User: The target is a putative ferric reductase from Nocardioides: MPAVLSGPHGRFVHGKGTDRQVWIAGGVGVTPFLSWLRSLDEQPPPDRVDFFYSVSQESDGEVPYLAEMRAILERHPEVDLHVVRSAVDGRLTARRVLERSGADPRHLSIFMCGPEPMVRDLQQGFRADGVSALRIHREHFDWR

The starting minibinder is: SSELRRLEQILRHQERFRESLLRHFERIMSQGDLDPGERREAQENFLWSMALVDQEIQRLEGRIEEARRRQ

The two are predicted to dock like this:
């Protein structure tokens, strides 16, 4: 099966980031990250990734793809999965991401895919906390 | 089985999302307010998104068929 590319834009691939990365998926925005996760055995991952997956489900048993993600990540300890259930854990914010990951915003690359309001708010927060616009990569299933 | 039920639930989620993407794209293209560059970018983003979703739906359908054979 061929690798899933980031499409005609070419910019949404983790290889374009630094070795310290945060991946943020909202809902069906998880789809491009599934392609990355499924290819980790064949393509070297970044040195350290914190992957935040924000969903509306209240229990782990109903989170789409969670069992597959955990099985993959048992083989890839450099990627740490953070499931954020917005109804239980509260909304995901840039500050929560930086606190939970411990990442230095001066060296961090961020890849986000999800609903436009979520991605917009997170981008504003990351910029306010010192992440360069050049290291924030976003796609949103569109919405325009 | 619970695996089959879970896979079918995920498939329905992806199918609803695909339908939403298509309707949204059709609405954007029918309104006619975009300049040519914006129109091209919207078309390219739509094609990229649909390819990812269609590939995942196809994968899920294969997993569901395999799970049904094991029952």
């Amino acid at each position: 099966m061929p690798a899933v590319l980031s499409g005609p834009h070419g910019r949404f691939v983790h290889g374009k980031g630094t070795d310290r990365q945060v991946w943020i998926a909202g809902g069906v925005g998880v789809t491009p990250f599934l392609s990355w996760l499924r290819s980790l055995d064949e393509q070297p991952p970044p040195d350290r990734v914190d992957f935040f997956y924000s969903v509306s489900q209240e229990s782990d048993g109903e989170v789409p793809y969670l069992a597959e993600m955990r099985a993959i990540l048992e083989r890839h300890p450099e990627v740490d999965l953070h499931v954020v259930r917005s109804a239980v854990d509260g909304r995901l914010t840039a500050r929560r991401v930086l606190e939970r990951s411990g990442a230095d915003p001066r060296h961090l690359s961020i890849f986000m895919c999800g609903p436009e309001p979520m991605v917009r708010d997170l981008q504003q927060g990351f910029r306010a906390d010192g992440v360069s616009a050049l290291r924030i990569h976003r796609e949103h299933f569109d919405w325009r | 089985s619970s695996e089959l039920r879970r896979l079918e639930q995920i498939l329905r989620h992806q199918e609803r999302f695909r339908e939403s993407l298509l309707r949204h794209f059709e609405r954007i293209m029918s309104q006619g307010d975009l300049d040519p560059g914006e129109r091209r970018e919207a078309q390219e983003n739509f094609l990229w998104s649909m390819a990812l979703v269609d590939q995942e739906i196809q994968r899920l359908e294969g997993r569901i068929e395999e799970a049904r054979r094991r029952q």

Where do they meet?

Model: Two binder helices lie against a site made of target loops, helices and strands. The first reaches target Val28, Pro64, Tyr65 and Phe141 through Trp143. The second meets Ser6 through His9, Pro32, Arg38, Tyr65, Glu68 and Glu139. All structures and binding effects here are computed, not measured.

User: What happens with p.Glu44Asp and p.Asn45Ser in the binder's second helix?

Model: Glu44 grazes target Pro8 and His9, while Asn45 grazes His9 and Glu139. The mutant ranks about the same, so the start remains the working design. Its binding position is uncertain, leaving the shorter side chains' contacts unknown.

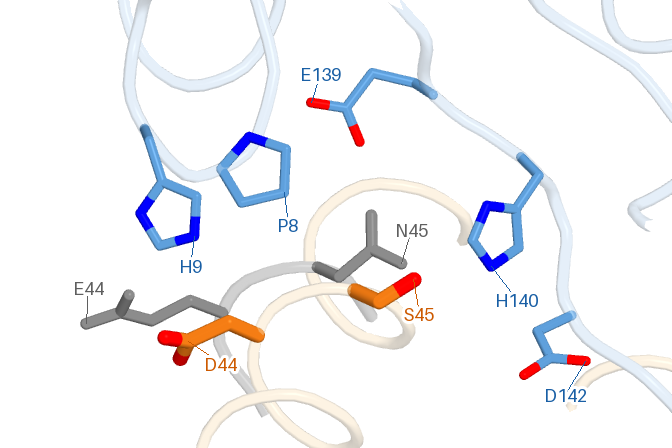
The p.Glu44Asp and p.Asn45Ser swaps near target Pro8, His9 and Glu139, with old side chains gray, new ones orange and target residues blue. Here and below, any dashes link polar atoms that lie close in one sampled model; only those that persist from model to model count as bonds in the text.

User: And p.Glu41Asp with p.Ser49Glu, on the same helix?

Model: Glu41 rests against target His9, and Ser49 has no lasting partner. Predicted affinity is lower. With no reliable placement for the mutant, neither swap can be singled out.

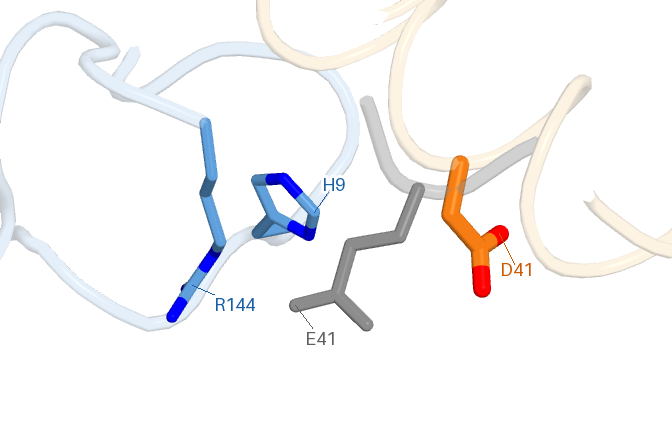
The p.Glu41Asp swap overlaid on the earlier pose, near target His9 and Arg144.

User: What about p.His24Phe with p.Leu52Tyr?

Model: His24, in the first helix, lies against target Asp142 and Trp143 and hydrogen-bonds to their backbone. Leu52, in the second, touches target Pro32. This mutant ranks lower, and its pose is unresolved. Phenylalanine cannot make histidine's hydrogen bonds, and tyrosine may crowd Pro32, so either could contribute.

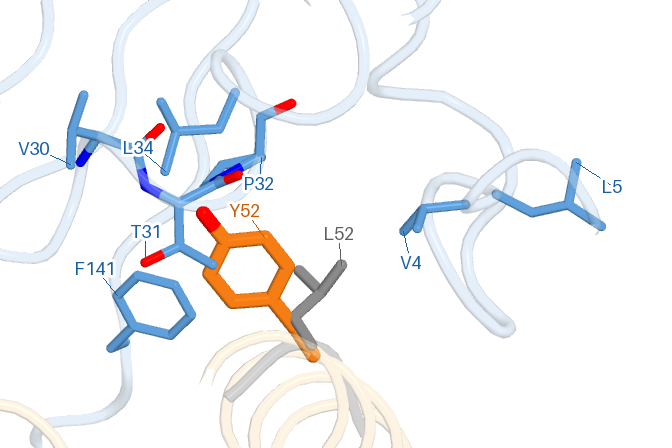
The p.Leu52Tyr swap overlaid on the earlier pose, near target Pro32, Leu34 and Phe141.

User: How does p.Arg6Leu fare?

Model: Arg6, early in the first helix, has no consistent contact with the target. The mutant ranks lower and cannot be placed with confidence. The contacts offer no explanation.

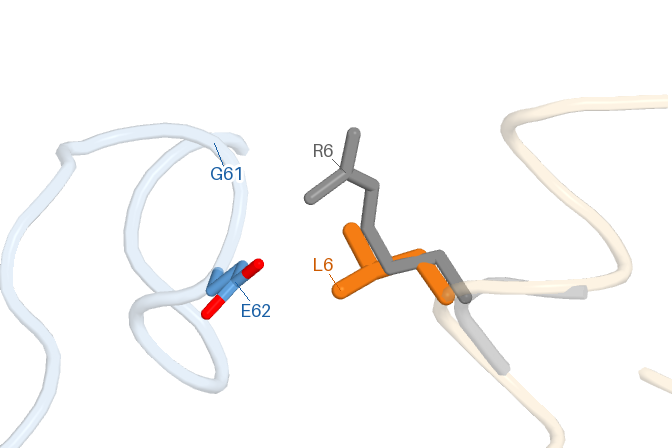
The p.Arg6Leu swap overlaid on the earlier pose, near target Gly61 and Glu62.

User: And p.Leu60Tyr?

Model: Leu60, in the second helix, just brushes target Tyr65. Tyrosine gives lower predicted affinity. The larger ring may fit poorly here, though there is no dependable pose to check.

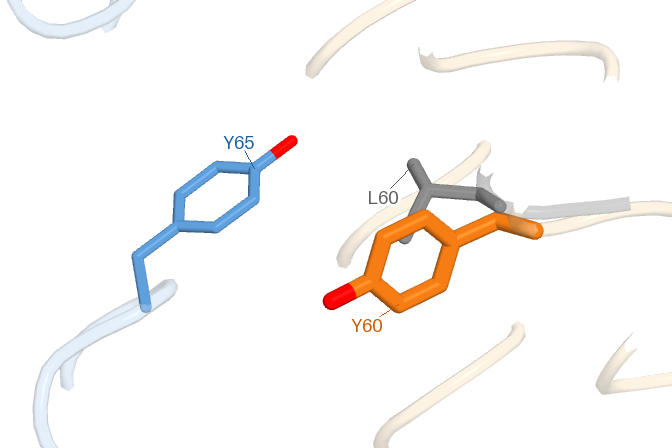
The p.Leu60Tyr swap beside target Tyr65.

User: What does p.Ser49Thr do?

Model: Ser49 has no regular target partner. The ranking is essentially unchanged, and the swap is not kept. Thr49 grazes target Pro32 and the binder shifts: its Phe17 reaches target Thr31, and its His24 meets Phe141 and hydrogen-bonds to the His140 backbone. Binder Leu52 and Arg59 lose their packing against target Pro32 and Arg38, respectively, so gains and losses may cancel.

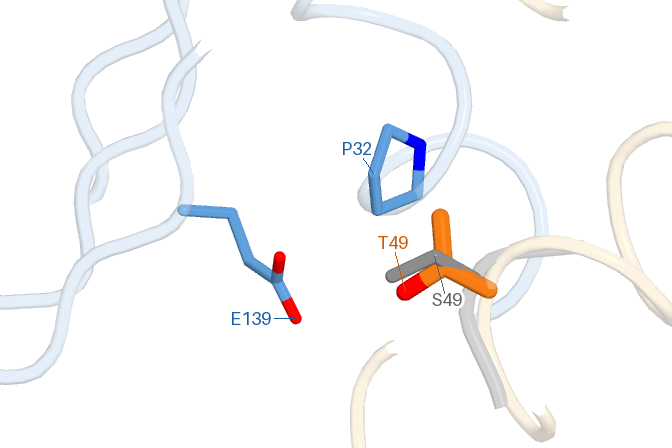
The p.Ser49Thr swap near target Pro32 and Glu139, with the old binder overlaid on the new pose.

User: What about p.Glu56Phe?

Model: From the second helix, Glu56 forms a salt bridge with target Arg38 and both touches and hydrogen-bonds to Tyr65. Predicted affinity is lower, with no trustworthy pose. A phenyl ring offers neither charge nor hydrogen bonding, which probably leaves those partners unsatisfied.

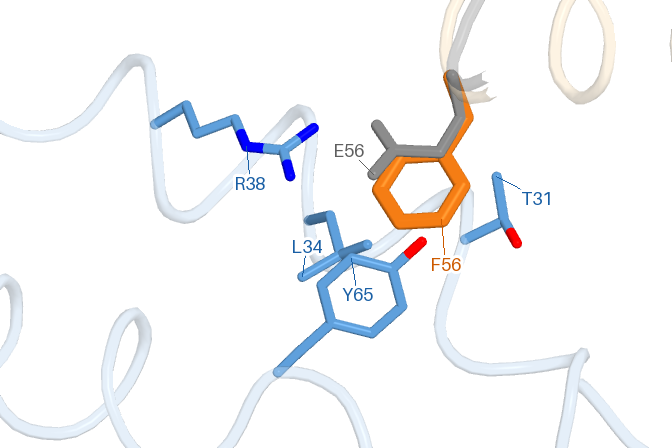
The p.Glu56Phe swap overlaid on the earlier pose, near target Arg38 and Tyr65.

User: And p.His13Trp?

Model: His13, in the first helix, only skims target Val28. This mutant ranks far higher and becomes the working design. Trp13 settles against target Gly27, Val28, Val30, Pro64 and Tyr65, while binder Leu52 gains contact with Phe141. The broad indole likely covers a largely nonpolar patch that histidine is too small to span.

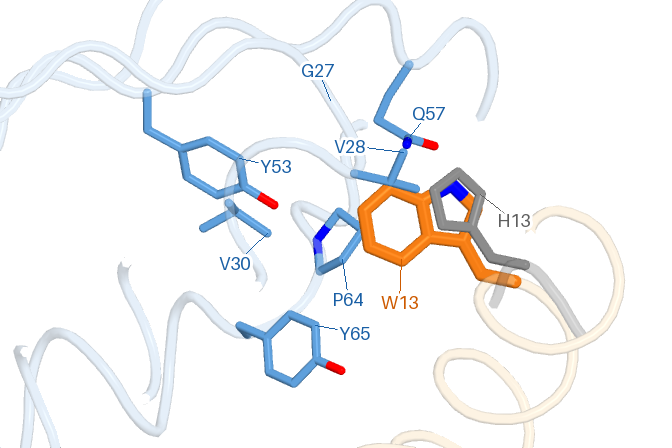
The p.His13Trp swap among target Gly27, Val28, Val30, Pro64 and Tyr65.

User: One helical turn along, what does p.Phe17Tyr do?

Model: Phe17 sits against target Val28 and Phe141. The mutant ranks lower than the Trp13 design. Tyr17 keeps those partners and adds Trp143, but binder Asn45 loses a hydrogen bond to the target's His140 backbone. The added hydroxyl may subtly disturb how the binder sits.

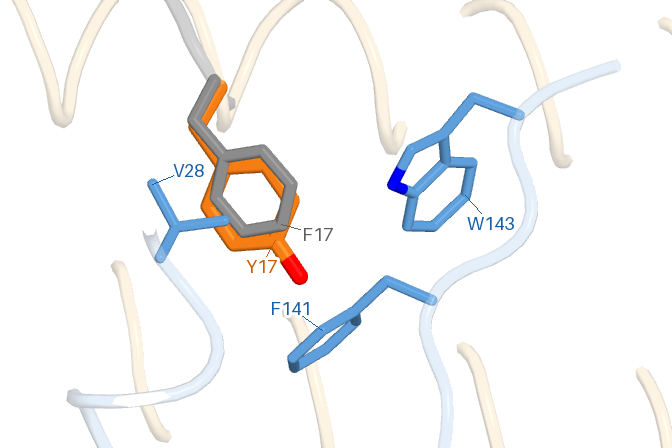
The p.Phe17Tyr swap near target Val28, Phe141 and Trp143.

User: How about p.Ser20Asn with p.Ser49Phe?

Model: Ser20, in the first helix, has no stable partner, while Ser49 now touches target Phe141. Predicted affinity is higher, and both swaps join the working design. Asn20 meets target Trp143, and Phe49 lies against Cys113, His140 and Phe141. Binder Trp48 and Leu52 give up Phe141, and Leu52 also leaves target Leu5. The new ring plausibly fills space that serine leaves open, but either swap could be responsible.

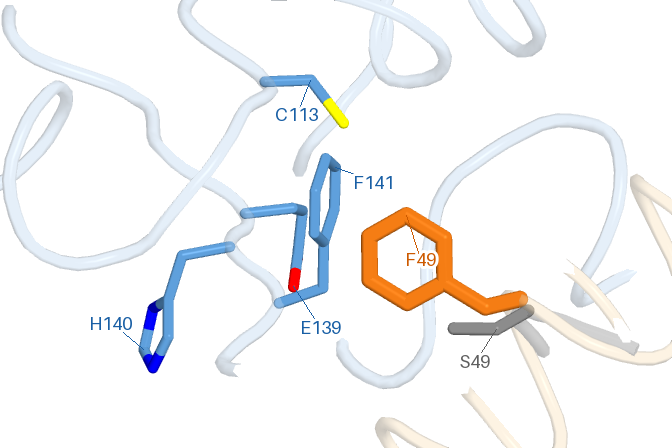
The p.Ser49Phe swap near target Cys113, His140 and Phe141.

User: What comes of p.Arg6Tyr with p.Arg63Asn?

Model: In the working design, Arg6 touches target Glu62, and Arg63, in the second helix, forms a salt bridge with target Glu68. The pair ranks lower. The binder adopts a different pose, with Tyr6 against target Arg91 and Met118, and Asn63 skimming Ser56, Glu58 and Ala87. Removing positive charges beside acidic target residues may undermine the earlier arrangement.

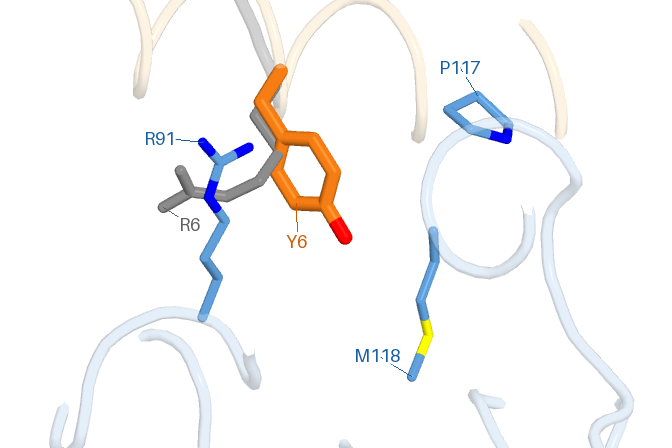
The p.Arg6Tyr swap near target Arg91 and Met118, with the old binder overlaid on the new pose.

User: And p.Arg27Lys?

Model: Arg27, in the first helix, makes no persistent target contact. Predicted affinity stays about level, so arginine remains. Lys27 also lacks a partner, although binder Ala51 picks up target Val4. Exchanging one unengaged positive side chain for another probably matters little.

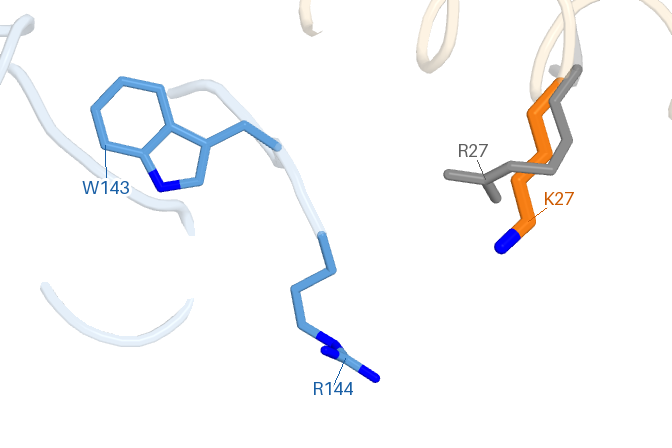
The p.Arg27Lys swap near target Trp143 and Arg144.

User: What about p.Arg6Phe with p.Phe17His?

Model: Arg6 contacts target Glu62, and Phe17 now touches Val28, Phe141 and Trp143. Together the swaps give lower predicted affinity. Phe6 still meets Glu62, His17 retains only Val28, and binder Leu21 and Leu52 reach target Phe141 and Leu5, respectively. Losing the charge beside Glu62 may hurt, but the two effects cannot be separated.

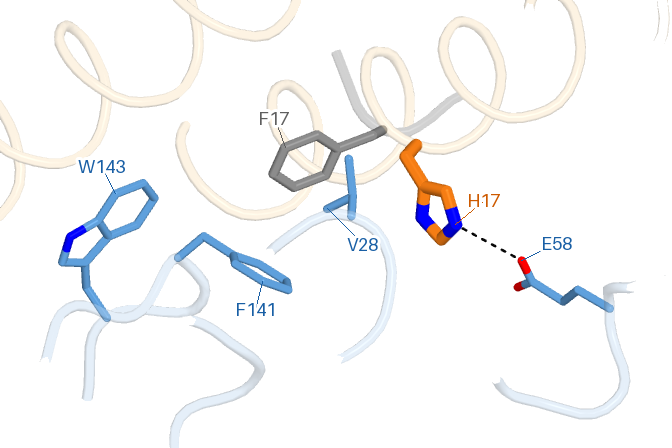
The p.Phe17His swap near target Val28, Phe141 and Trp143.

User: How does p.Trp48Ile fare?

Model: Trp48, in the second helix, nestles among target Gly7, Pro8, Phe12, Pro32 and Glu139 and hydrogen-bonds to the Ala3 backbone. The mutant ranks lower. Ile48 merely brushes target Val4 and Leu5, and is probably hampered by its smaller size and lack of a side-chain hydrogen-bond donor.

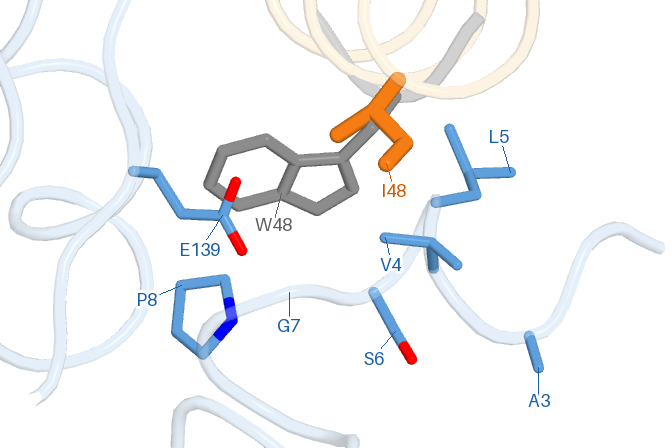
The p.Trp48Ile swap beside target Ala3 through Pro8 and Glu139.

User: And p.Phe49Leu?

Model: Phe49 covers target Cys113, His140 and Phe141. With leucine, predicted affinity is lower. Leu49 reaches only Phe141, suggesting that the ring's length and flat face matter beyond simple hydrophobicity. This supports a role for Phe49 in the earlier paired gain, while Asn20's share stays unknown.

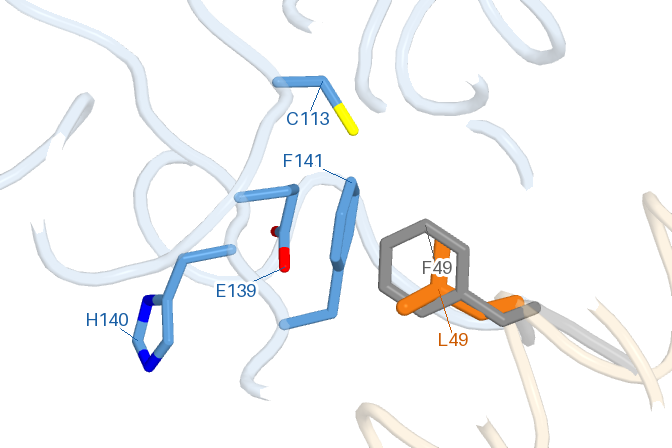
The p.Phe49Leu swap near target Cys113, His140 and Phe141.

User: What does p.Ile10Val do?

Model: Ile10, in the first helix, leans on target Pro64 and Tyr65. Valine ranks lower. It touches the same residues, so the contacts alone do not explain this, though losing a methyl group may loosen the fit.

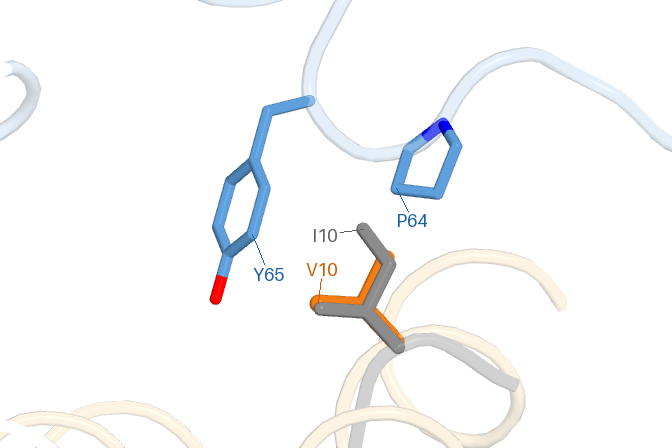
The p.Ile10Val swap beside target Pro64 and Tyr65.

User: What about p.Phe17Glu?

Model: Phe17 lies against target Val28, Phe141 and Trp143. The mutant ranks higher and becomes the working design. Glu17 keeps only Val28, but binder Leu21 now meets Val28 and Phe141. Binder Glu56 gains target Leu34, while Ile10 loses Pro64. Removing the ring may let Leu21 settle in. However, the lower-ranked His17 double mutant also brings Leu21 to Phe141, so this is at most a partial explanation.

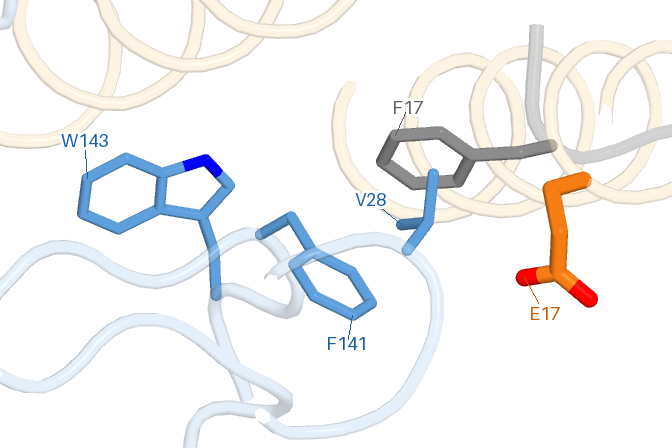
The p.Phe17Glu swap near target Val28, Phe141 and Trp143.

User: And p.Asn45Gln?

Model: Asn45 lightly touches target Pro8, Glu139, His140 and Trp143. The ranking hardly moves, and asparagine stays. Gln45 grazes Glu139 and His140, suggesting that neither amide contributes much.

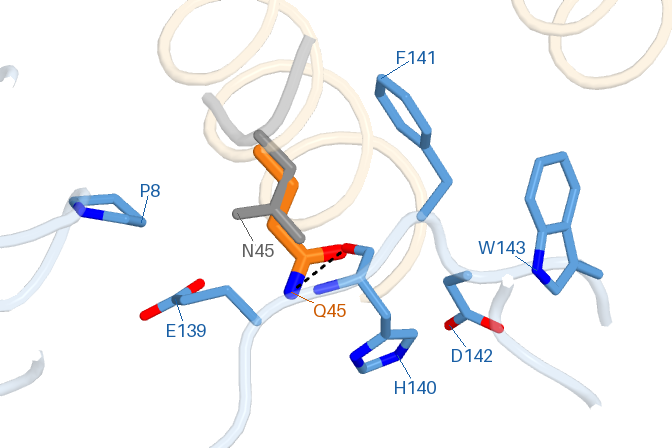
The p.Asn45Gln swap near target Pro8, Glu139, His140 and Trp143.

User: Which design ranks highest overall?

Model: The one carrying p.His13Trp, p.Phe17Glu, p.Ser20Asn and p.Ser49Phe, which ranks far higher than the start and has a confidently predicted interface. Its sequence is: SSELRRLEQILRWQERERENLLRHFERIMSQGDLDPGERREAQENFLWFMALVDQEIQRLEGRIEEARRRQ

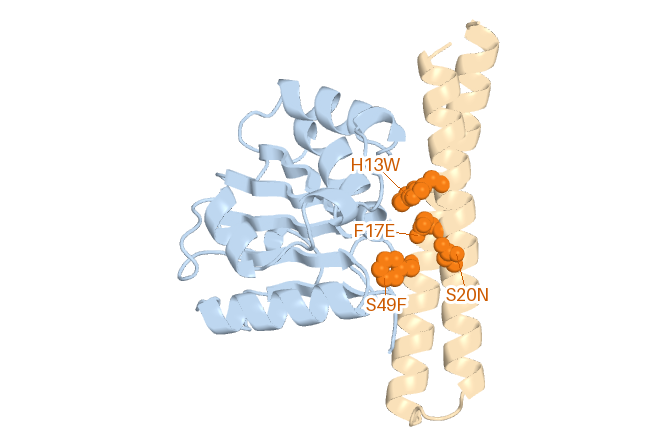
The whole final complex, with the target pale blue, the binder pale orange and side chains that differ from the start as orange spheres.

User: What does this target want from a binder?

Model: The predictions favor large aromatic side chains at particular binder positions: Trp13 against target Val28, Pro64 and Tyr65; Trp48 against Gly7, Pro8 and Pro32, with a hydrogen bond to nearby backbone; and Phe49 against Cys113, His140 and Phe141. Binder Ile10, Leu21 and Leu52 add aliphatic packing around them.

They also favor an acidic side chain at binder position 56, pairing with target Arg38 and Tyr65. Binder Gln14 hydrogen-bonds to target Thr31 and Tyr65, and binder Arg59 forms a salt bridge with Glu68, although no swap tests either.

The changes to avoid, by these predictions, are shrinking binder Ile10, Trp48 or Phe49, replacing Arg6 with a hydrophobic residue, and putting phenylalanine at 56 or tyrosine at 60. Rings do not help everywhere: at position 17, glutamate is favored over phenylalanine, and phenylalanine over tyrosine.